Our target is the Hypervirulence associated protein TUDOR domain-containing protein from Acetobacteraceae, or possibly one domain of it: MPSQTFQIGDIVSWNSEAGYVSGRIRAIHTEPFLVNGYQHHATSEHPQYEIESLKTSHIAFHKGTALTLVE

Our starting binder is a nanobody of 123 residues: QLQLQESGPGLVKPSETLSLTCTVSGGSVSAGDSLWGWIRQPPGKGLEWIGHIIHGELTIYNPSLENRVTISVDTSKNQFSLKLSSVTAADTAVYYCARGRFIPGQRAEYDVRGQGTLVTVSS

A model of the two together, with the target as the first chain:
């Protein structure tokens, strides 16, 4: 199955512990980075997407394989 | 099995609001893994996406129409609706309601569509 490439500004949805939620991609991480002392292992081949929840102010980080592009 | 049926007036005067309802049967408009949308096809042209609603509250509209479009859900009637304000002859089209599913790692695509209803904008 071909996987979708995501861009800054895309609206995406994913299945969280609280059910399906949506957010807007605000950054794409292609190299390792720190969030509150925890290292996230992004690469160019396996980027991680920084997403601001549309319903809350929370920031989430997900691989593209967890996200559905909804616009 | 999920079915969608459009309803509403087939004739709308210029400058007025086009209003359509989609009745969902064999499923719930409240399903958390779904988006509910509207598309249209003007005579002799291709399909044009209007917008969709997610989680009963998050609306995403085609930028060319967004100032005139409202999509909403009525969970008590298992329906969602389209209002398109300030219509002109350019808004004459067959209007379809549609459902899409979230597919991890992919773009959501509509997998069920209604039969369509022709709306003519004319004096």
């Amino acid at each position: 199955m071909p996987s979708q490439t995501f861009q800054i500004g895309d609206i995406v949805s994913w299945n969280s512990e609280a059910g399906y939620v949506s957010g807007r991609i605000r950054a794409i991480h292609t190299e390792p980075f720190l969030v509150n002392g925890y290292q996230h292992h992004a690469t160019s081949e396996h980027p991680q997407y920084e997403i601001e929840s549309l319903k809350t102010s929370h920031i989430a980080f997900h691989k593209g394989t967890a996200l559905t592009l909804v616009e | 099995q999920l079915q969608l049926q459009e309803s509403g007036p087939g004739l709308v005067k210029p400058s007025e609001t086009l209003s359509l309802t989609c009745t969902v049967s064999g499923g719930s408009v409240s399903a958390g893994d779904s988006l509910w949308g509207w598309i249209r096809q003007p005579p002799g042209k291709g399909l044009e996406w209007i917008g969709h609603i997610i989680h009963g509250e998050l609306t995403i509209y085609n930028p060319s129409l967004e100032n005139r479009v409202t999509i909403s859900v009525d969970t008590s009637k298992n329906q969602f609706s389209l209002k398109l304000s300030s219509v002109t002859a350019a808004d004459t089209a067959v209007y379809y309601c549609a459902r899409g599913r979230f597919i991890p790692g992919q773009r959501a695509e509509y997998d069920v569509r209604g039969q369509g209803t022709l709306v003519t904008v004319s004096s």

The site is largely made of strands. On the target, I11, S13, Y20 to S22 and T68 to E71 form the strand surface, joined by a helical turn at G64 to A66, the N-terminus, and loop residues such as L54, K55 and L67. The nanobody reaches it with all three binding loops, CDR1, CDR2 and CDR3. I number each chain sequentially, without an antibody scheme.

Nothing here is measured in a lab: both the structures and the call on each effect are computer predictions. Each mutant is made from, and compared with, the best design so far, which I call the baseline.

## Mutant 1

We begin in CDR3 with F102I/I103L/Q106R. F102 rests against target S13, Y20, T68 and V70, while I103 and Q106 make backbone hydrogen bonds to target T68 and L69, respectively.

This form of the binder is predicted to grip the target less tightly. It has no reliable pose, so I can't say which substitution does the harm.

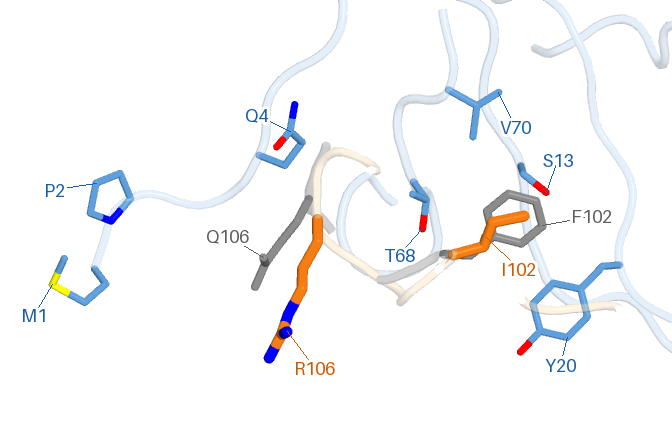
F102I and Q106R, with old side chains in gray, new ones in orange, and target residues including Q4, S13, Y20, T68 and V70 in blue. The close-ups each come from a single predicted structure, whose polar contacts are dashed; some don't hold up in repeat predictions, and the text doesn't count them.

## Mutant 2

Over to CDR1, for D33M/L35M. D33 lies against target Y20, and L35 against target V70.

The computed binding verdict: much worsened. The placement of the binder becomes uncertain. Two flexible methionines may fit less well than a short acid and a branched leucine, but that is a guess.

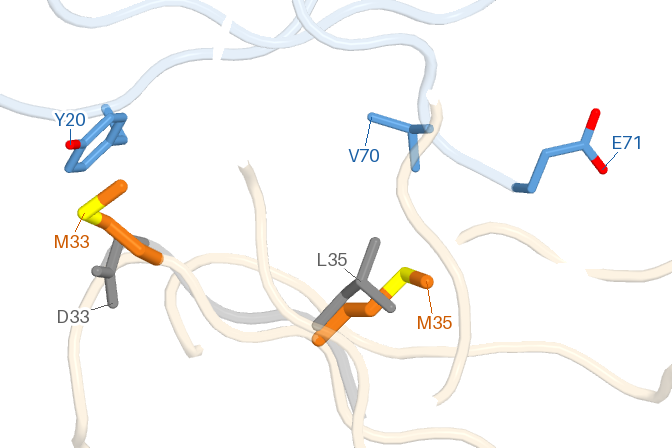
D33M and L35M beside target Y20, V70 and E71.

## Mutant 3

Next is I60F/I103K. In CDR2, I60 touches target I11, V70 and E71. In CDR3, I103 has its backbone bond to target T68.

Introducing I60F/I103K increases the predicted affinity, and this becomes our baseline. F60 contacts target I11 and E71, and K103 keeps the backbone bond, though binder positions 60 and 54 both lose their packing against target V70. The broad ring may cover its patch better, but we can't separate its effect from the lysine's.

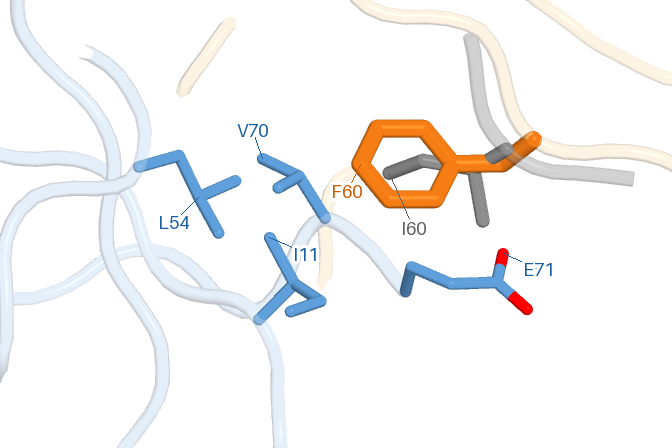
I60F among target I11, L54, V70 and E71.

## Mutant 4

Now consider L58V/G105D/A108S. L58 only grazes target S22 and L54. G105 bonds backbone to backbone with target Q4 and L67, and A108 does so with target L69.

The short version: likely much worse binding. There is no trustworthy pose to inspect. Glycine lets backbones approach closely, so one possibility is that aspartate crowds this spot.

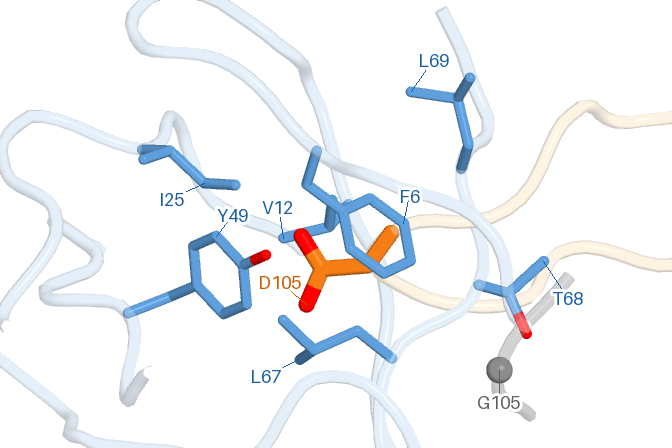
G105D laid onto the baseline pose, with target residues including F6, Y49, L67 and L69.

## Mutant 5

Take K103Q/R107F, which removes two positive charges from CDR3. K103 has the backbone bond to target T68, and R107 leans on target L69.

If I had to sum up the prediction, it'd be far worse. The binder can't be placed with confidence, so the contacts can't tell us whether lost charge or altered shape is responsible.

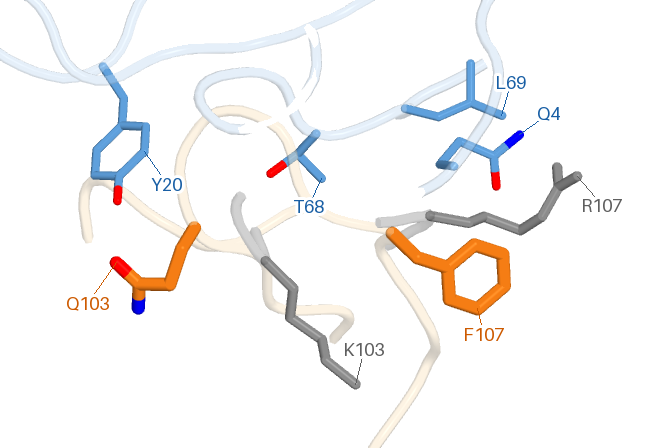
R107F and K103Q laid onto the baseline pose, near target Q4, Y20, T68 and L69.

## Mutant 6

Here we have G32K/D33G/G105T. G32 brushes target Y20, D33 sits against the same ring, and G105 pairs with the backbone of target Q4 and L67.

We expect this form to grip the target far less tightly. Its pose is unresolved. Crowding at 105 is again plausible, although moving a glycine within CDR1 could also reshape that loop.

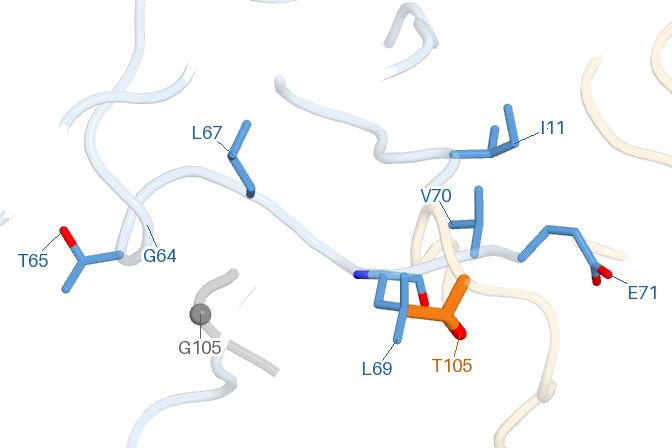
G105T laid onto the baseline pose, with target residues including G64, T65, L67 and L69.

## Mutant 7

What about L35S/H52M/H55Y? L35 touches target V70, and H52 hydrogen-bonds to that valine's backbone. H55 nestles against target Y20 and V21 and hydrogen-bonds to target S22.

The predicted verdict on binding: sharply worsened, with no dependable pose. Methionine is a poor stand-in for a hydrogen-bonding histidine, tyrosine has a different reach, and serine offers little nonpolar surface. Any of these could matter.

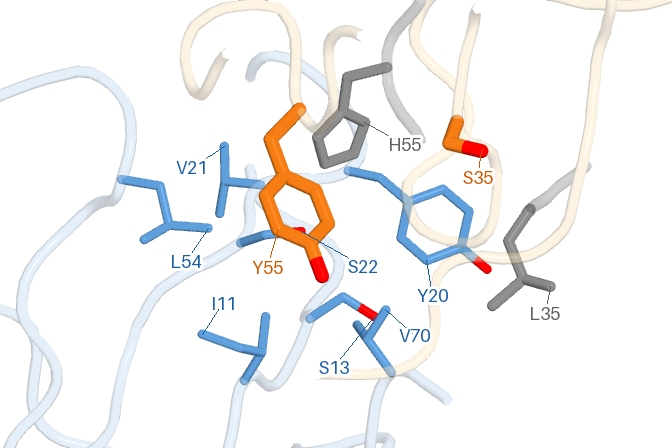
H55Y and L35S with target residues including Y20, V21, S22 and V70.

## Mutant 8

D33F/F60Y/F102T changes all three loops. D33 contacts target Y20, F60 contacts target I11 and E71, and F102 spans target S13, Y20, T68 and V70.

Introducing these substitutions greatly decreases the modelled affinity. No clear arrangement emerges, but I note that both 33 and 102 border target Y20, so the fit around that ring may suffer.

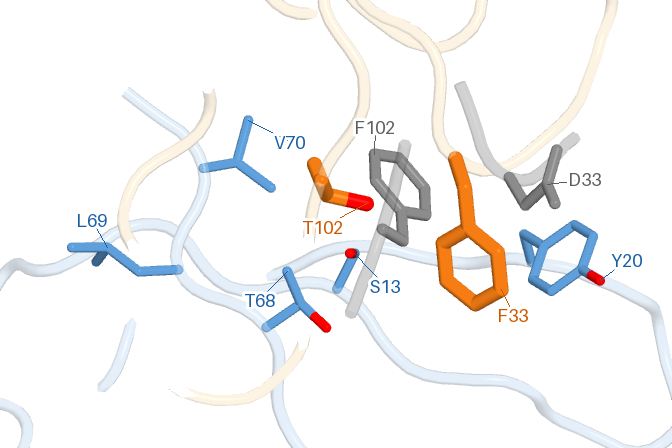
F102T and D33F around target S13, Y20, T68, L69 and V70.

## Mutant 9

In F60I/G105L, position 60 returns to isoleucine. The outgoing F60 touches target I11 and E71, and G105 bonds to the backbone of target Q4 and L67.

In short: likely much worse binding. This time we have a pose. L105 touches target G64 and T65 and keeps the bond to L67, but the bond to Q4 is gone, and binder P104 leaves target A66. Meanwhile, I60 and I54 regain target V70, and R107 forms a salt bridge with target E71.

So added contacts need not mean a better design. I suspect leucine displaces the loop, though losing F60 may contribute too.

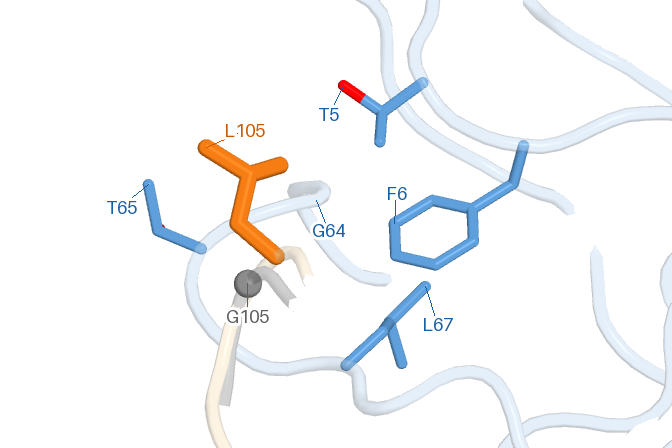
G105L beside target T5, F6, G64, T65 and L67.

## Mutant 10

Let's turn to L35Y/H52V/Q106T. L35 and H52 both engage target V70, by packing and by a hydrogen bond, and Q106 pairs with the backbone of target L69.

Summing up the prediction, I'd say much worse. The pose is too uncertain to read. Still, valine's side chain cannot hydrogen-bond, so losing H52 is a reasonable suspect.

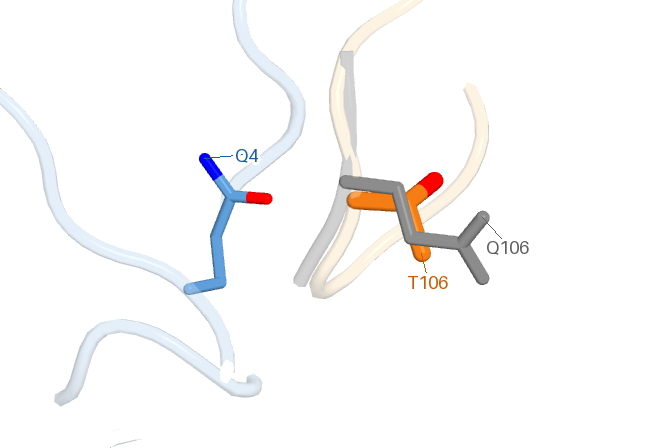
Q106T near target Q4.

## Mutant 11

Now F102L/K103I/Q106R. F102 covers target S13, Y20, T68 and V70, while K103 and Q106 make their backbone bonds to target T68 and L69.

This form is computed to hold the target less tightly. Both backbone bonds survive, R106 reaches target M1, and I54 regains target V70, but L102 touches only target T68. The thinner packing may cost something in this combination, as may either of the other substitutions.

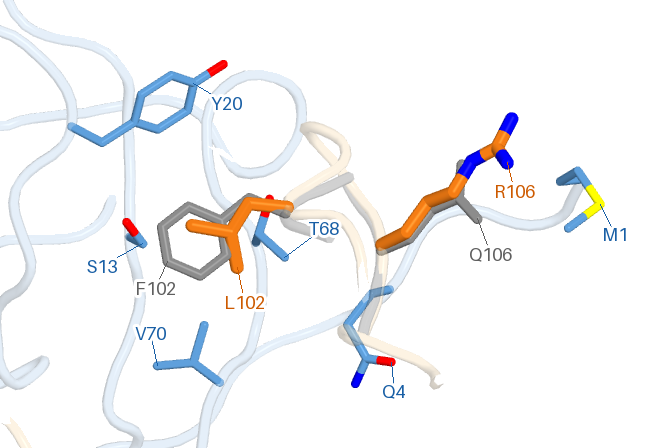
F102L and Q106R with target M1, Q4, S13, Y20, T68 and V70.

## Mutant 12

Next comes F60N/K103N/A108M. F60 lies on target I11 and E71, and K103 and A108 make backbone bonds to target T68 and L69.

The modelled binding verdict: greatly worsened. With no credible pose, I can only suggest that a small, polar asparagine is a poor partner for the nonpolar target I11.

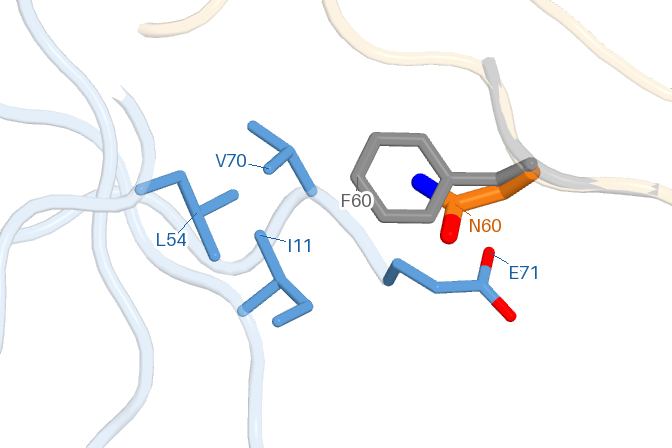
F60N laid onto the baseline pose, among target I11, L54, V70 and E71.

## Mutant 13

Consider I54L/Q106Y/E109G. I54 only skims target S22 and V70, Q106 pairs with the backbone of target L69, and E109 has no lasting contact with the target.

Introducing this trio raises the predicted affinity, and we carry all three forward. Binder L54 now rests on target V70, and Y106 adds contact with target S3 while keeping its backbone bond. That extra packing could explain the gain. G109 still has no steady partner, but it might help through charge or loop flexibility.

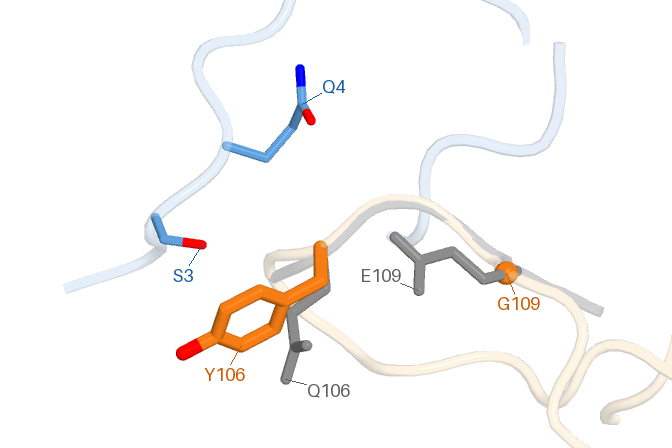
Q106Y and E109G, with target S3 and Q4.

## Mutant 14

On that baseline we have T59A/F102L. T59 makes no consistent target contact, and F102 sits on target S13, Y20, T68 and V70.

The short version here: likely no change in binding, so the baseline stays. L102 keeps all those partners except V70, A59 remains unengaged, and E57 picks up a salt bridge with target K55. Leucine apparently can do much of the ring's job here, which cautions against blaming it alone for mutant 11.

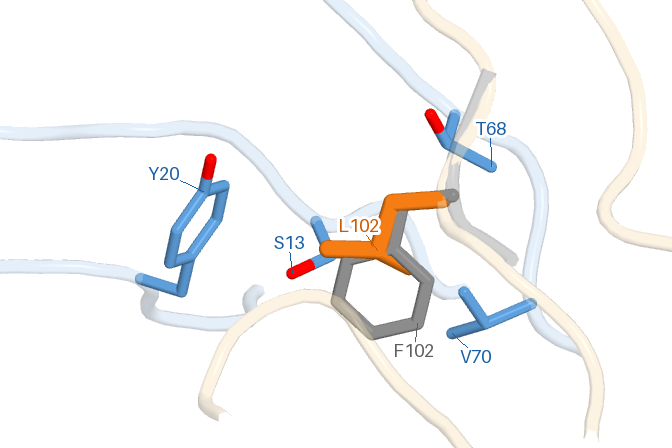
F102L against target S13, Y20, T68 and V70.

## Mutant 15

Now take H55L/L58V/Y106R. H55 contacts target Y20 and V21 and hydrogen-bonds to target S22. L58 touches target L54, and Y106 touches target S3 while bonding to the backbone of target L69.

If I had to sum up this prediction, it'd be far worse. We get no firm pose. Leucine cannot make histidine's side-chain hydrogen bond, but V58 and R106 also appear in earlier losing mutants, so the cause stays open.

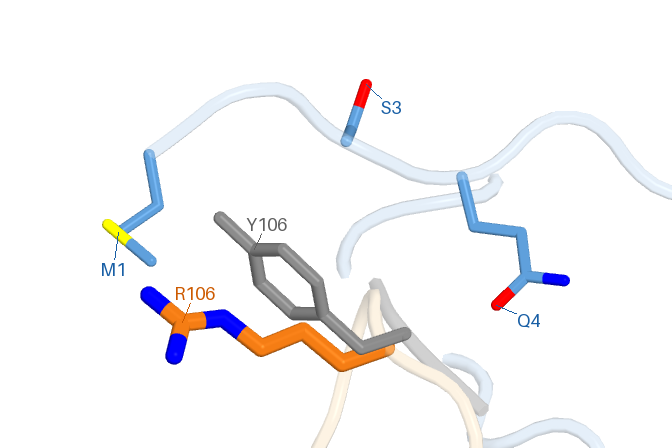
Y106R near target M1, S3 and Q4.

## Mutant 16

Here is E57W/Y110M. In the baseline, neither E57 in CDR2 nor Y110 in CDR3 holds a steady contact with the target.

The E57W/Y110M form is predicted to grip more tightly, and it becomes the baseline. W57 lies against target L54 and K55, while M110 makes no stable contact. A large ring suits a leucine and the hydrocarbon stem of a lysine, so tryptophan is the natural explanation, though we never see it on its own.

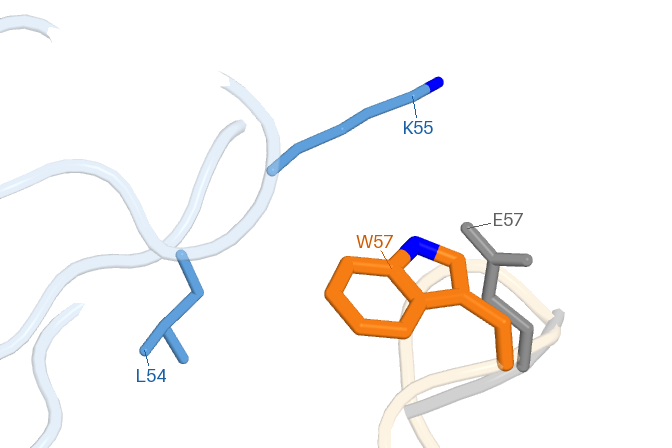
E57W beside target L54 and K55.

## Mutant 17

Back in CDR3, we have K103H/Y106V. K103 makes its backbone bond to target T68, and Y106 meets target S3 and pairs with the backbone of target L69.

The computed verdict on binding: much worsened. The pose is unreliable, leaving the reason unclear. Valine may be too short to reach target S3, or the lysine may be missed.

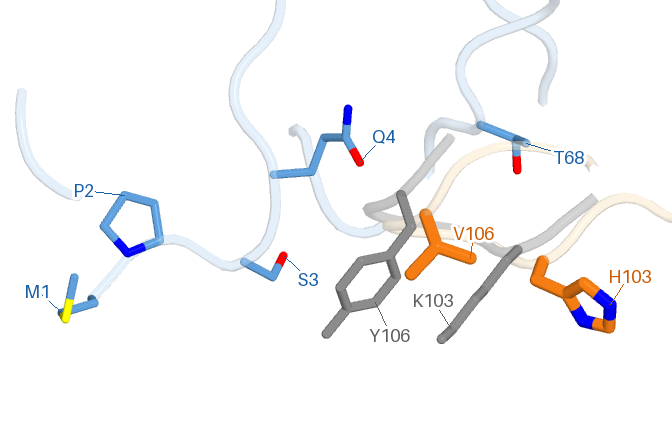
Y106V and K103H with target M1, P2, S3, Q4 and T68.

## The resulting design

The best design overall is mutant 16: QLQLQESGPGLVKPSETLSLTCTVSGGSVSAGDSLWGWIRQPPGKGLEWIGHILHGWLTFYNPSLENRVTISVDTSKNQFSLKLSSVTAADTAVYYCARGRFKPGYRAGMDVRGQGTLVTVSS

It carries I54L/E57W/I60F/I103K/Q106Y/E109G/Y110M. It is predicted to bind far better than the start, with moderate confidence in the modelled interface.

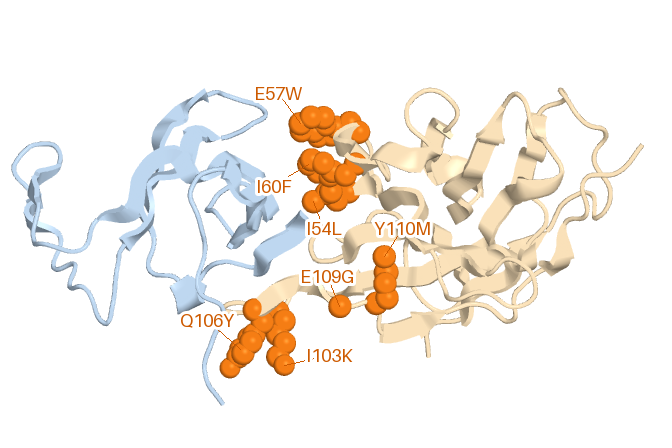
The whole final complex, with the target in pale blue, the binder in pale orange, and side chains that differ from the start as orange spheres.

So what does this target want? The predictions favor a CDR3 that runs along the target's L67 to L69 stretch, held by backbone bonds from binder positions 103, 105, 106 and 108. They favor glycine at 105, lysine at 103, tyrosine at 106 and the retained R107. Position 102 suits a sizable nonpolar side chain, with phenylalanine kept and leucine tolerated in one setting.

In CDR2, they favor hydrogen-bonding histidines at 52 and 55, surrounded by nonpolar packing: leucine at 54 on target V70, tryptophan at 57 and leucine at 58 on target L54, and phenylalanine at 60 on target I11. In CDR1, D33 and L35 stay against target Y20 and V70.

The predictions argue against giving position 105 a side chain, replacing either histidine, altering D33 or L35, or putting arginine, threonine or valine at 106. Because every mutant changes several residues together, treat these as patterns across combinations, with no single substitution proven responsible.